# Design review: a minibinder for a ParB/Sulfiredoxin domain-containing protein

The target is a ParB/Sulfiredoxin domain-containing protein from Gammaproteobacteria.

Target sequence, possibly a single domain: MSPQDLKPNEEVIPERVEWLQQKVLHEQIWRVPITVDRLSGSIMDGHHRHLVACRLGLAKVPCILLDYDEVEFISTHPSRALTPKCVIEHAQAGQRLPAKSTRHQFVRPLPNCNISLKLLIDNSYQLDYHALRI

Starting binder sequence: GKEKIIIINAYPEDGRVFAEIYVYDLEAIEKAKDPDDYKYLQSYKLEAKDAKELLKKLIKVLKKLKKENPNIVEVHLWTSGIDIDYEALELN

Predicted complex (target, then binder):
């Protein structure tokens, strides 16, 4: 997906963004996909990576599209019991919850993608993901 | 037997196509603190002139891995700038 198609819903920690940006630039590899709500484009996990992708001007970022019924959602907001609906509404409104307001647990650890940054800069490359059965 | 995960990255470079294949122990991934700390058990790098030839090589490697590792629970395919008939990779 293009980074501009993703909708953040949570504030980032600036020091973590800077650290992650330097790591990606040094390694020239994108290792961890961003998880995204399929219907809304709201980010589940990867807000810091999303901002890095925007700063680097990437044409595409590796994403895994999920539905919330596939994910355990945990509100970690200090004063509110957030729901996925609340999170999606913030994303759609261009509003952001405080950093670390949500946590998502997946059935299995997310796969590394290890995609060269040069393939993400060039808008002519189609980036696709498939879960296979063998 | 221990459960395993396969990750495949397929991409074009210098007029050819490549696939990198990594086999991971699921338990080792679950124990890792950071996805960047994932250590694979095996890796392969395939090279072909086009996607059709690469697919044939991928099928051969995946059949071998399935035979050697009966407990493969997940296979993940990332493609960048290459059109692979991924349904042919779903072995039964």
């Amino acid at each position: 997906m293009s980074p501009q198609d993703l909708k953040p819903n949570e504030e980032v920690i600036p020091e973590r963004v800077e650290w992650l940006q330097q790591k990606v630039l040094h390694e020239q590899i994108w290792r961890v996909p961003i998880t995204v709500d399929r219907l809304s484009g709201s980010i589940m996990d990867g807000h810091h990576r999303h901002l890095v992708a925007c700063r680097l001007g990437l044409a595409k970022v590796p994403c895994i599209l999920l539905d919330y019924d596939e994910v355990e959602f945990i509100s970690t907001h200090p004063s509110r019991a957030l729901t996925p609906k609340c999170v999606i509404e913030h994303a759609q409104a261009g509003q952001r919850l405080p950093a670390k307001s949500t946590r998502h647990q997946f059935v299995r650890p997310l796969p590394n993608c290890n995609i060269s940054l040069k393939l993400l800069i060039d808008n002519s490359y189609q980036l696709d993901y498939h879960a296979l059965r063998i | 037997g221990k459960e395993k995960i396969i990750i495949i990255n397929a991409y074009p470079e210098d007029g050819r196509v490549f696939a990198e294949i990594y086999v991971y122990d699921l338990e080792a991934i679950e124990k890792a603190k950071d996805p960047d700390d994932y250590k694979y058990l095996q890796s392969y790098k395939l090279e072909a002139k086009d996607a059709k030839e690469l697919l044939k090589k991928l099928i051969k490697v995946l059949k071998k891995l399935k035979k050697e590792n009966p407990n493969i629970v997940e296979v993940h395919l990332w493609t960048s700038g290459i059109d692979i008939d991924y349904e042919a990779l779903e072995l039964n």

All structures and shifts in binding described here are computed predictions, and none has been checked by experiment.

## 1. D37E

Predicted affinity rises sharply with D37E, which lengthens an acidic side chain in a binder loop by one carbon. Neither residue holds a steady contact with the target. Elsewhere, binder Y24 gains a hydrogen bond to target N112, while binder P35 loses its backbone hydrogen bond to that residue and binder D36 loses its salt bridge to target R31. These shifts do not explain so large a gain. The mutant becomes the parent sequence, the basis for further changes and comparisons.

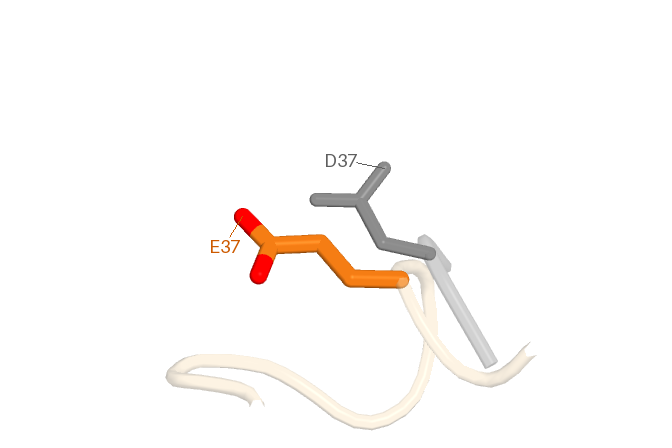
D37E, with the old side chain gray and the new one orange; target residues, otherwise blue, are too distant to be drawn. Here and below, any dashes link polar atoms that lie close in one sampled model; only those that persist from model to model count as bonds in the text.

## 2. E30K

E30K, a charge reversal in the binder's first helix, is predicted to weaken binding greatly. Lysine rests against target P109 just as glutamate does. Binder Y38 loses a hydrogen bond to the backbone of target L110, and binder W78 gains contact with target L127, but neither shift clearly accounts for the drop. The parent sequence keeps E30.

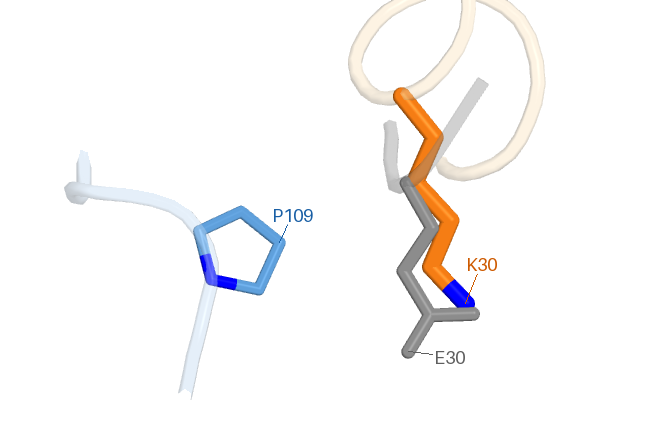
E30K beside target P109.

## 3. V75A

Trimming the binder's fourth strand with V75A leaves predicted affinity about level. Alanine keeps the backbone hydrogen bond with target L132 and still touches both that residue and target I134. This suggests that the position contributes mainly through strand pairing, which does not need valine's extra methyl groups. The change is not carried forward.

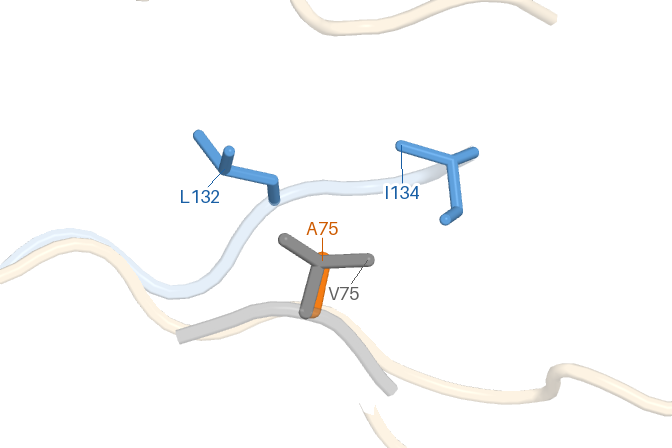
V75A with target L132 and I134.

## 4. E74K

With E74K, also in the fourth strand, predicted affinity falls steeply. In the parent sequence, the glutamate lies against target R108 and forms a salt bridge with it. Lysine would replace that attraction with repulsion, a plausible cause of the loss. However, the mutant cannot be placed reliably on the target, so its contacts are unknown. E74 stays.

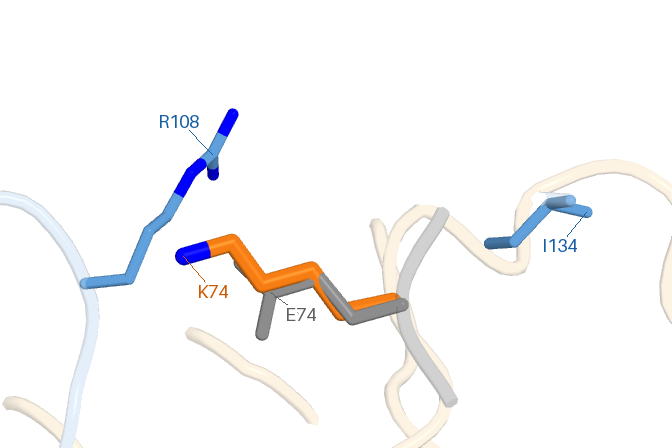
E74K shown with target R108 and I134.

## 5. V73Q

The change V73Q, in the loop leading into the fourth strand, is predicted to weaken binding. Valine only grazes target R108, whereas glutamine hydrogen-bonds to target R133 and pairs its backbone with target I134. Among other shifts, binder Y24 switches from target N112 to N114, and binder Y38 loses its bond to target L110. The new bonds may not repay that rearrangement, though the cause is unclear. The parent sequence stands.

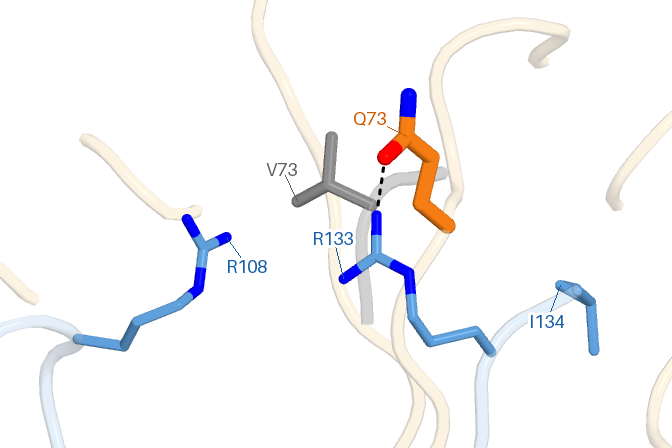
V73Q among target R108, R133 and I134.

## 6. E74R

Predicted affinity falls a long way when E74R puts arginine in the fourth strand. The salt bridge to target R108 disappears, and the new positive charge sits close to both R108 and R133 on the target. Since lysine fares similarly, the likeliest reading is that this basic patch favors an acidic partner and repels a basic one. The mutant is dropped.

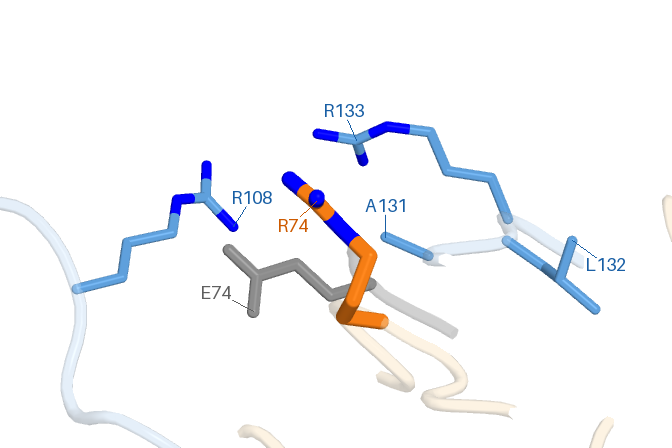
E74R with target R108, A131, L132 and R133.

## 7. Y11R

Y11R, in the binder's first strand, is predicted to weaken binding substantially. Both side chains touch target L119, but a flexible, charged arginine probably covers a leucine less well than an aromatic ring does. The backbone bond between binder G81 and target Q126 is also lost, as is the salt bridge from binder D36 to target K23. Y11 is retained.

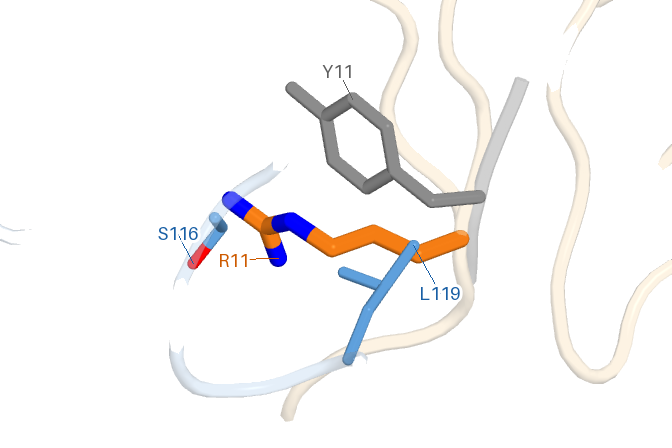
Y11R near target S116 and L119.

## 8. Y86M

In the binder's third helix, Y86M makes predicted affinity fall. Tyrosine spans target H130 and L132, while methionine reaches only H130. The broad ring seems better suited to covering these two side chains, which neighbor each other on one face of the target strand. More distant losses, including binder L26 against target P109, may contribute. The parent sequence keeps its tyrosine.

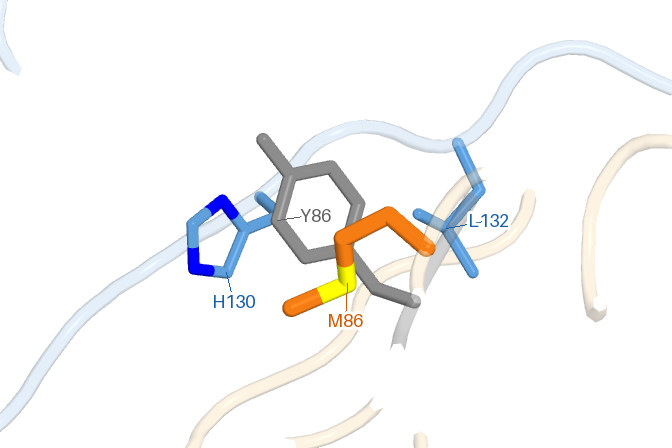
Y86M alongside target H130 and L132.

## 9. N9M

A large fall in predicted affinity follows N9M in the first strand. The small, polar asparagine just brushes target C113 and N114, and the longer methionine settles against target I115. Meanwhile, binder S80 loses contact with target L119, and binder D36 loses its salt bridge to target K23. The added bulk may buy one contact at the expense of the surrounding fit. The change is discarded.

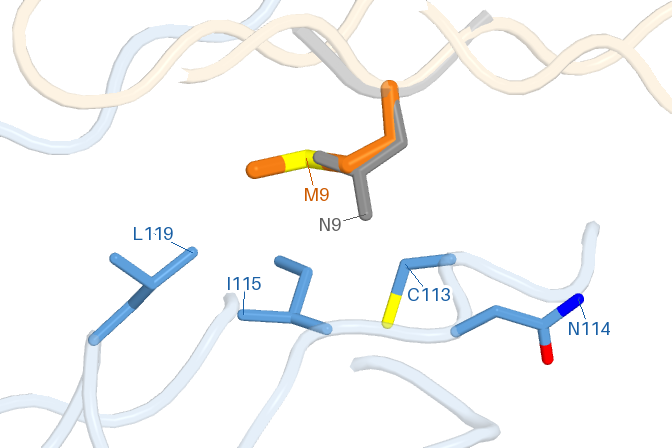
N9M with target C113, N114, I115 and L119.

## 10. K66R

K66R keeps a positive charge in the binder's second helix and is predicted to weaken binding. Like lysine, arginine lies against target I134 and hydrogen-bonds to its backbone. Nothing shifts elsewhere, so the contacts offer no explanation. K66 remains in the parent sequence.

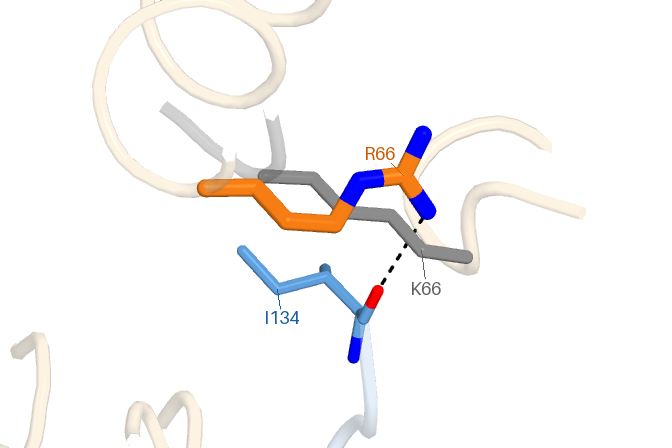
K66R next to target I134.

## 11. N9W

Placing tryptophan in the first strand through N9W is predicted to weaken binding markedly. The ring meets target N114, I115 and L119, where asparagine makes little or no contact. At the same time, binder W78 loses target I115 and binder S80 loses target L119. As with methionine, a larger residue appears to compete with the fourth strand for the same hydrophobic surface. N9 stays.

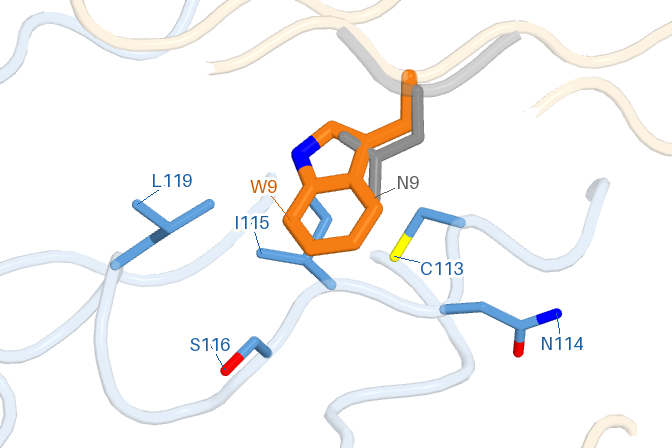
N9W beside target C113, N114, I115, S116 and L119.

## 12. S80V

Predicted affinity rises with S80V, at the end of the fourth strand. Valine keeps serine's contact with target L119 and adds one with target Y125. A nonpolar, branched side chain probably suits these neighbors better than a hydroxyl does, and valine also favors strand geometry. Elsewhere, binder D36 regains its salt bridge to target R31. S80V joins D37E in the parent sequence.

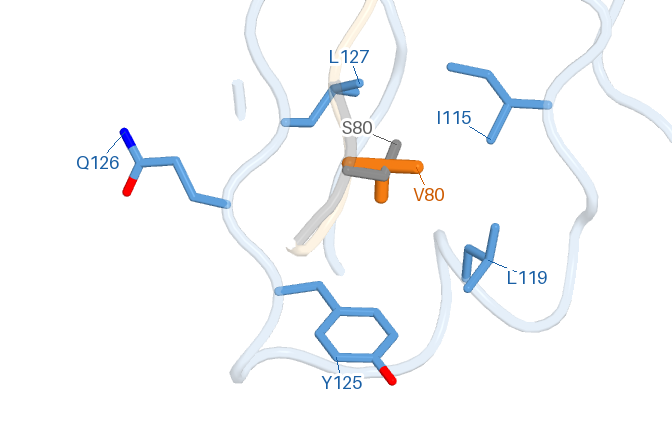
S80V among target I115, L119, Y125, Q126 and L127.

## 13. W78I

With W78I, in the fourth strand, predicted affinity falls heavily. Tryptophan reaches target P33, P62, I64, C113 and Y129, and hydrogen-bonds to the backbone of target N112. Isoleucine touches only target C113 and I115, and its side chain cannot make that bond. It probably leaves much of this largely hydrophobic pocket empty. The mutant is set aside.

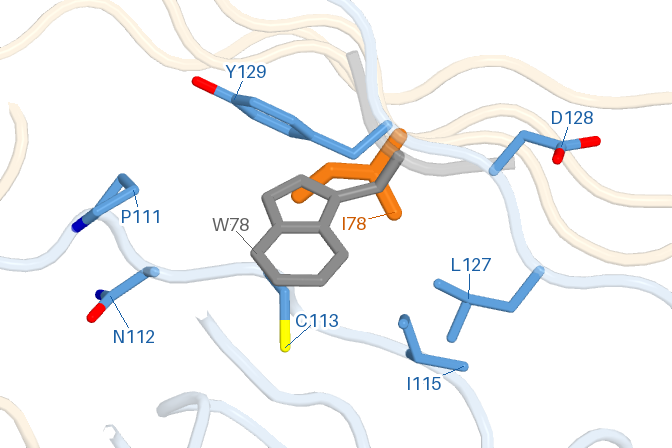
W78I with nearby target residues, including N112, C113, I115 and Y129.

## 14. E90R

E90R reverses a charge in the third helix and is predicted to strengthen binding. Either side chain leans on target L132, and arginine forms no new salt bridge. Contacts appear elsewhere: binder V73 pairs its backbone with target I134, binder Y24 bonds to target N112, and binder Y38 meets target P111. Others vanish, including binder D36's bridge to target R31, so the benefit may be indirect and its source is uncertain. The parent sequence takes on E90R.

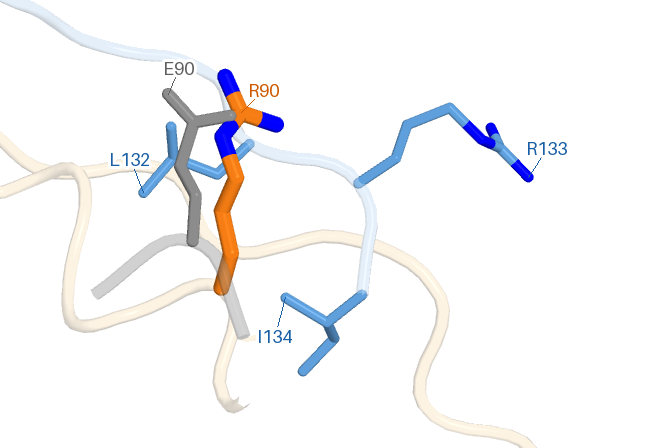
E90R near target L132, R133 and I134.

## 15. K33N

Predicted binding is essentially unchanged by K33N, in the loop after the binder's first helix. Neither lysine nor asparagine engages the target consistently, which may be why removing the charge matters so little. Binder N9 gains a bond to the backbone of target N114, while binder Y38 loses contact with target P111. The change is not adopted.

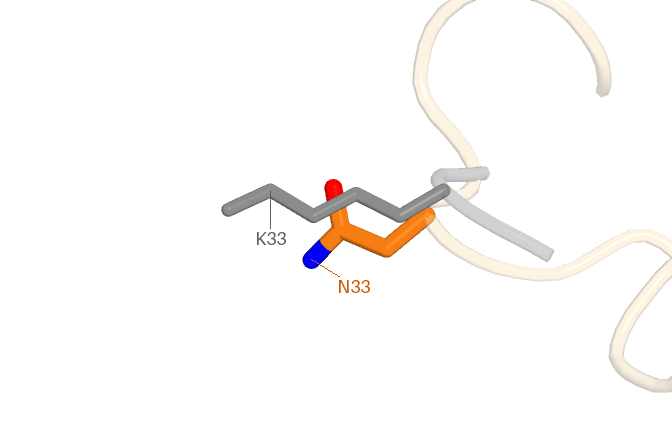
K33N, with no target residue near enough to be drawn.

## 16. W78F

W78F puts a smaller aromatic ring in the fourth strand, and predicted affinity holds roughly steady. Phenylalanine keeps target P33, C113 and Y129 and adds target P111. It gives up target P62, C63, I64 and I115, along with the hydrogen bond to target N112. Set against isoleucine, this suggests that a flat ring reaching P33 and Y129 matters more than that bond or tryptophan's full size. The parent sequence keeps W78.

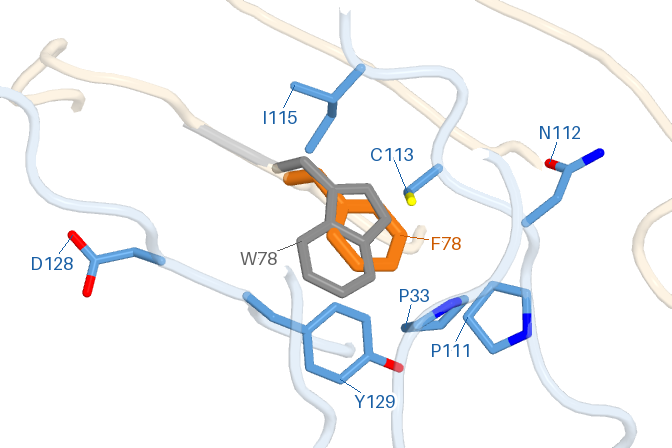
W78F with surrounding target residues, including P33, P111, C113 and Y129.

## 17. I29V

Shortening a first-helix side chain with I29V makes little difference to predicted affinity. Valine sits against target P109 as isoleucine does, so the extra carbon seems unnecessary for covering the proline ring. The parent sequence is left as it is.

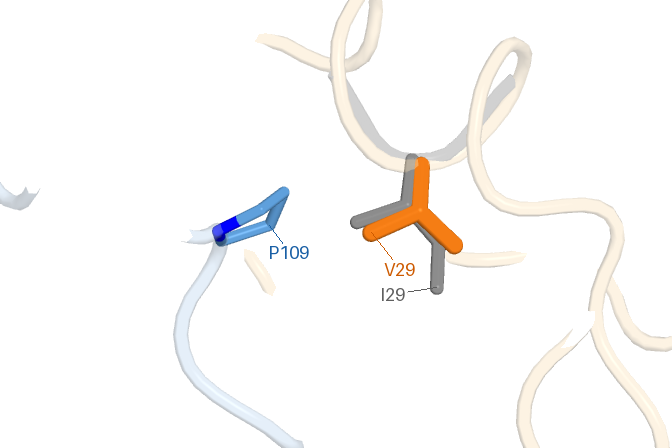
I29V beside target P109.

## 18. E30K

E30K, now made in a parent sequence carrying S80V and E90R, leaves predicted affinity about the same. Both residues again touch target P109 from the first helix. This time binder Y38 does not lose its bond to target L110, though the contacts do not establish why the earlier large penalty disappears. The effect seems to depend on the rest of the binder, and neither intervening change can be singled out. E30 is kept.

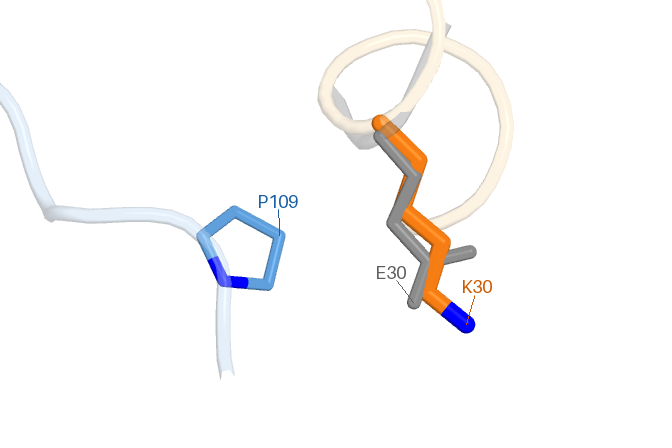
E30K shown with target P109.

## The resulting design

The best design overall is mutant 14, which carries D37E, S80V and E90R. Its predicted affinity is far above that of the starting binder, and its interface is modelled with confidence.

Final binder sequence: GKEKIIIINAYPEDGRVFAEIYVYDLEAIEKAKDPDEYKYLQSYKLEAKDAKELLKKLIKVLKKLKKENPNIVEVHLWTVGIDIDYEALRLN

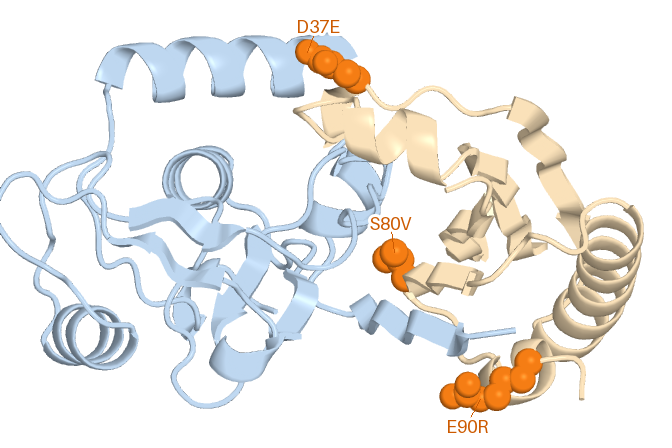
The whole final complex, with the target pale blue, the binder pale orange and the side chains that differ from the start as orange spheres.

## What this target wants from a binder

The predictions favor an interface built on strand pairing, with the backbones of binder V73, V75, L77, T79 and G81 bonded to target I134, L132, H130, D128 and Q126, respectively. Along this stretch, they favor an acid at binder position 74, facing target R108 and R133, and an aromatic ring at 78, in the pocket lined by target P33, C113 and Y129. At binder position 80, valine does better than serine against target L119 and Y125.

On either side, the predictions prefer binder Y11 over target L119, binder Y86 across target H130 and L132, and lysine rather than arginine at binder position 66. They also favor binder E37 and R90, although direct contacts explain neither. The binder tolerates V75A, I29V, K33N and W78F without a predicted gain.

The changes to avoid, on these predictions, are a positive charge at binder position 74, bulk at 9, glutamine at 73, and loss of the ring at 11, 78 or 86. Lysine at 30 is costly in one background and neutral in another. Extra contacts alone do not ensure higher predicted affinity, particularly when they come at the expense of existing ones.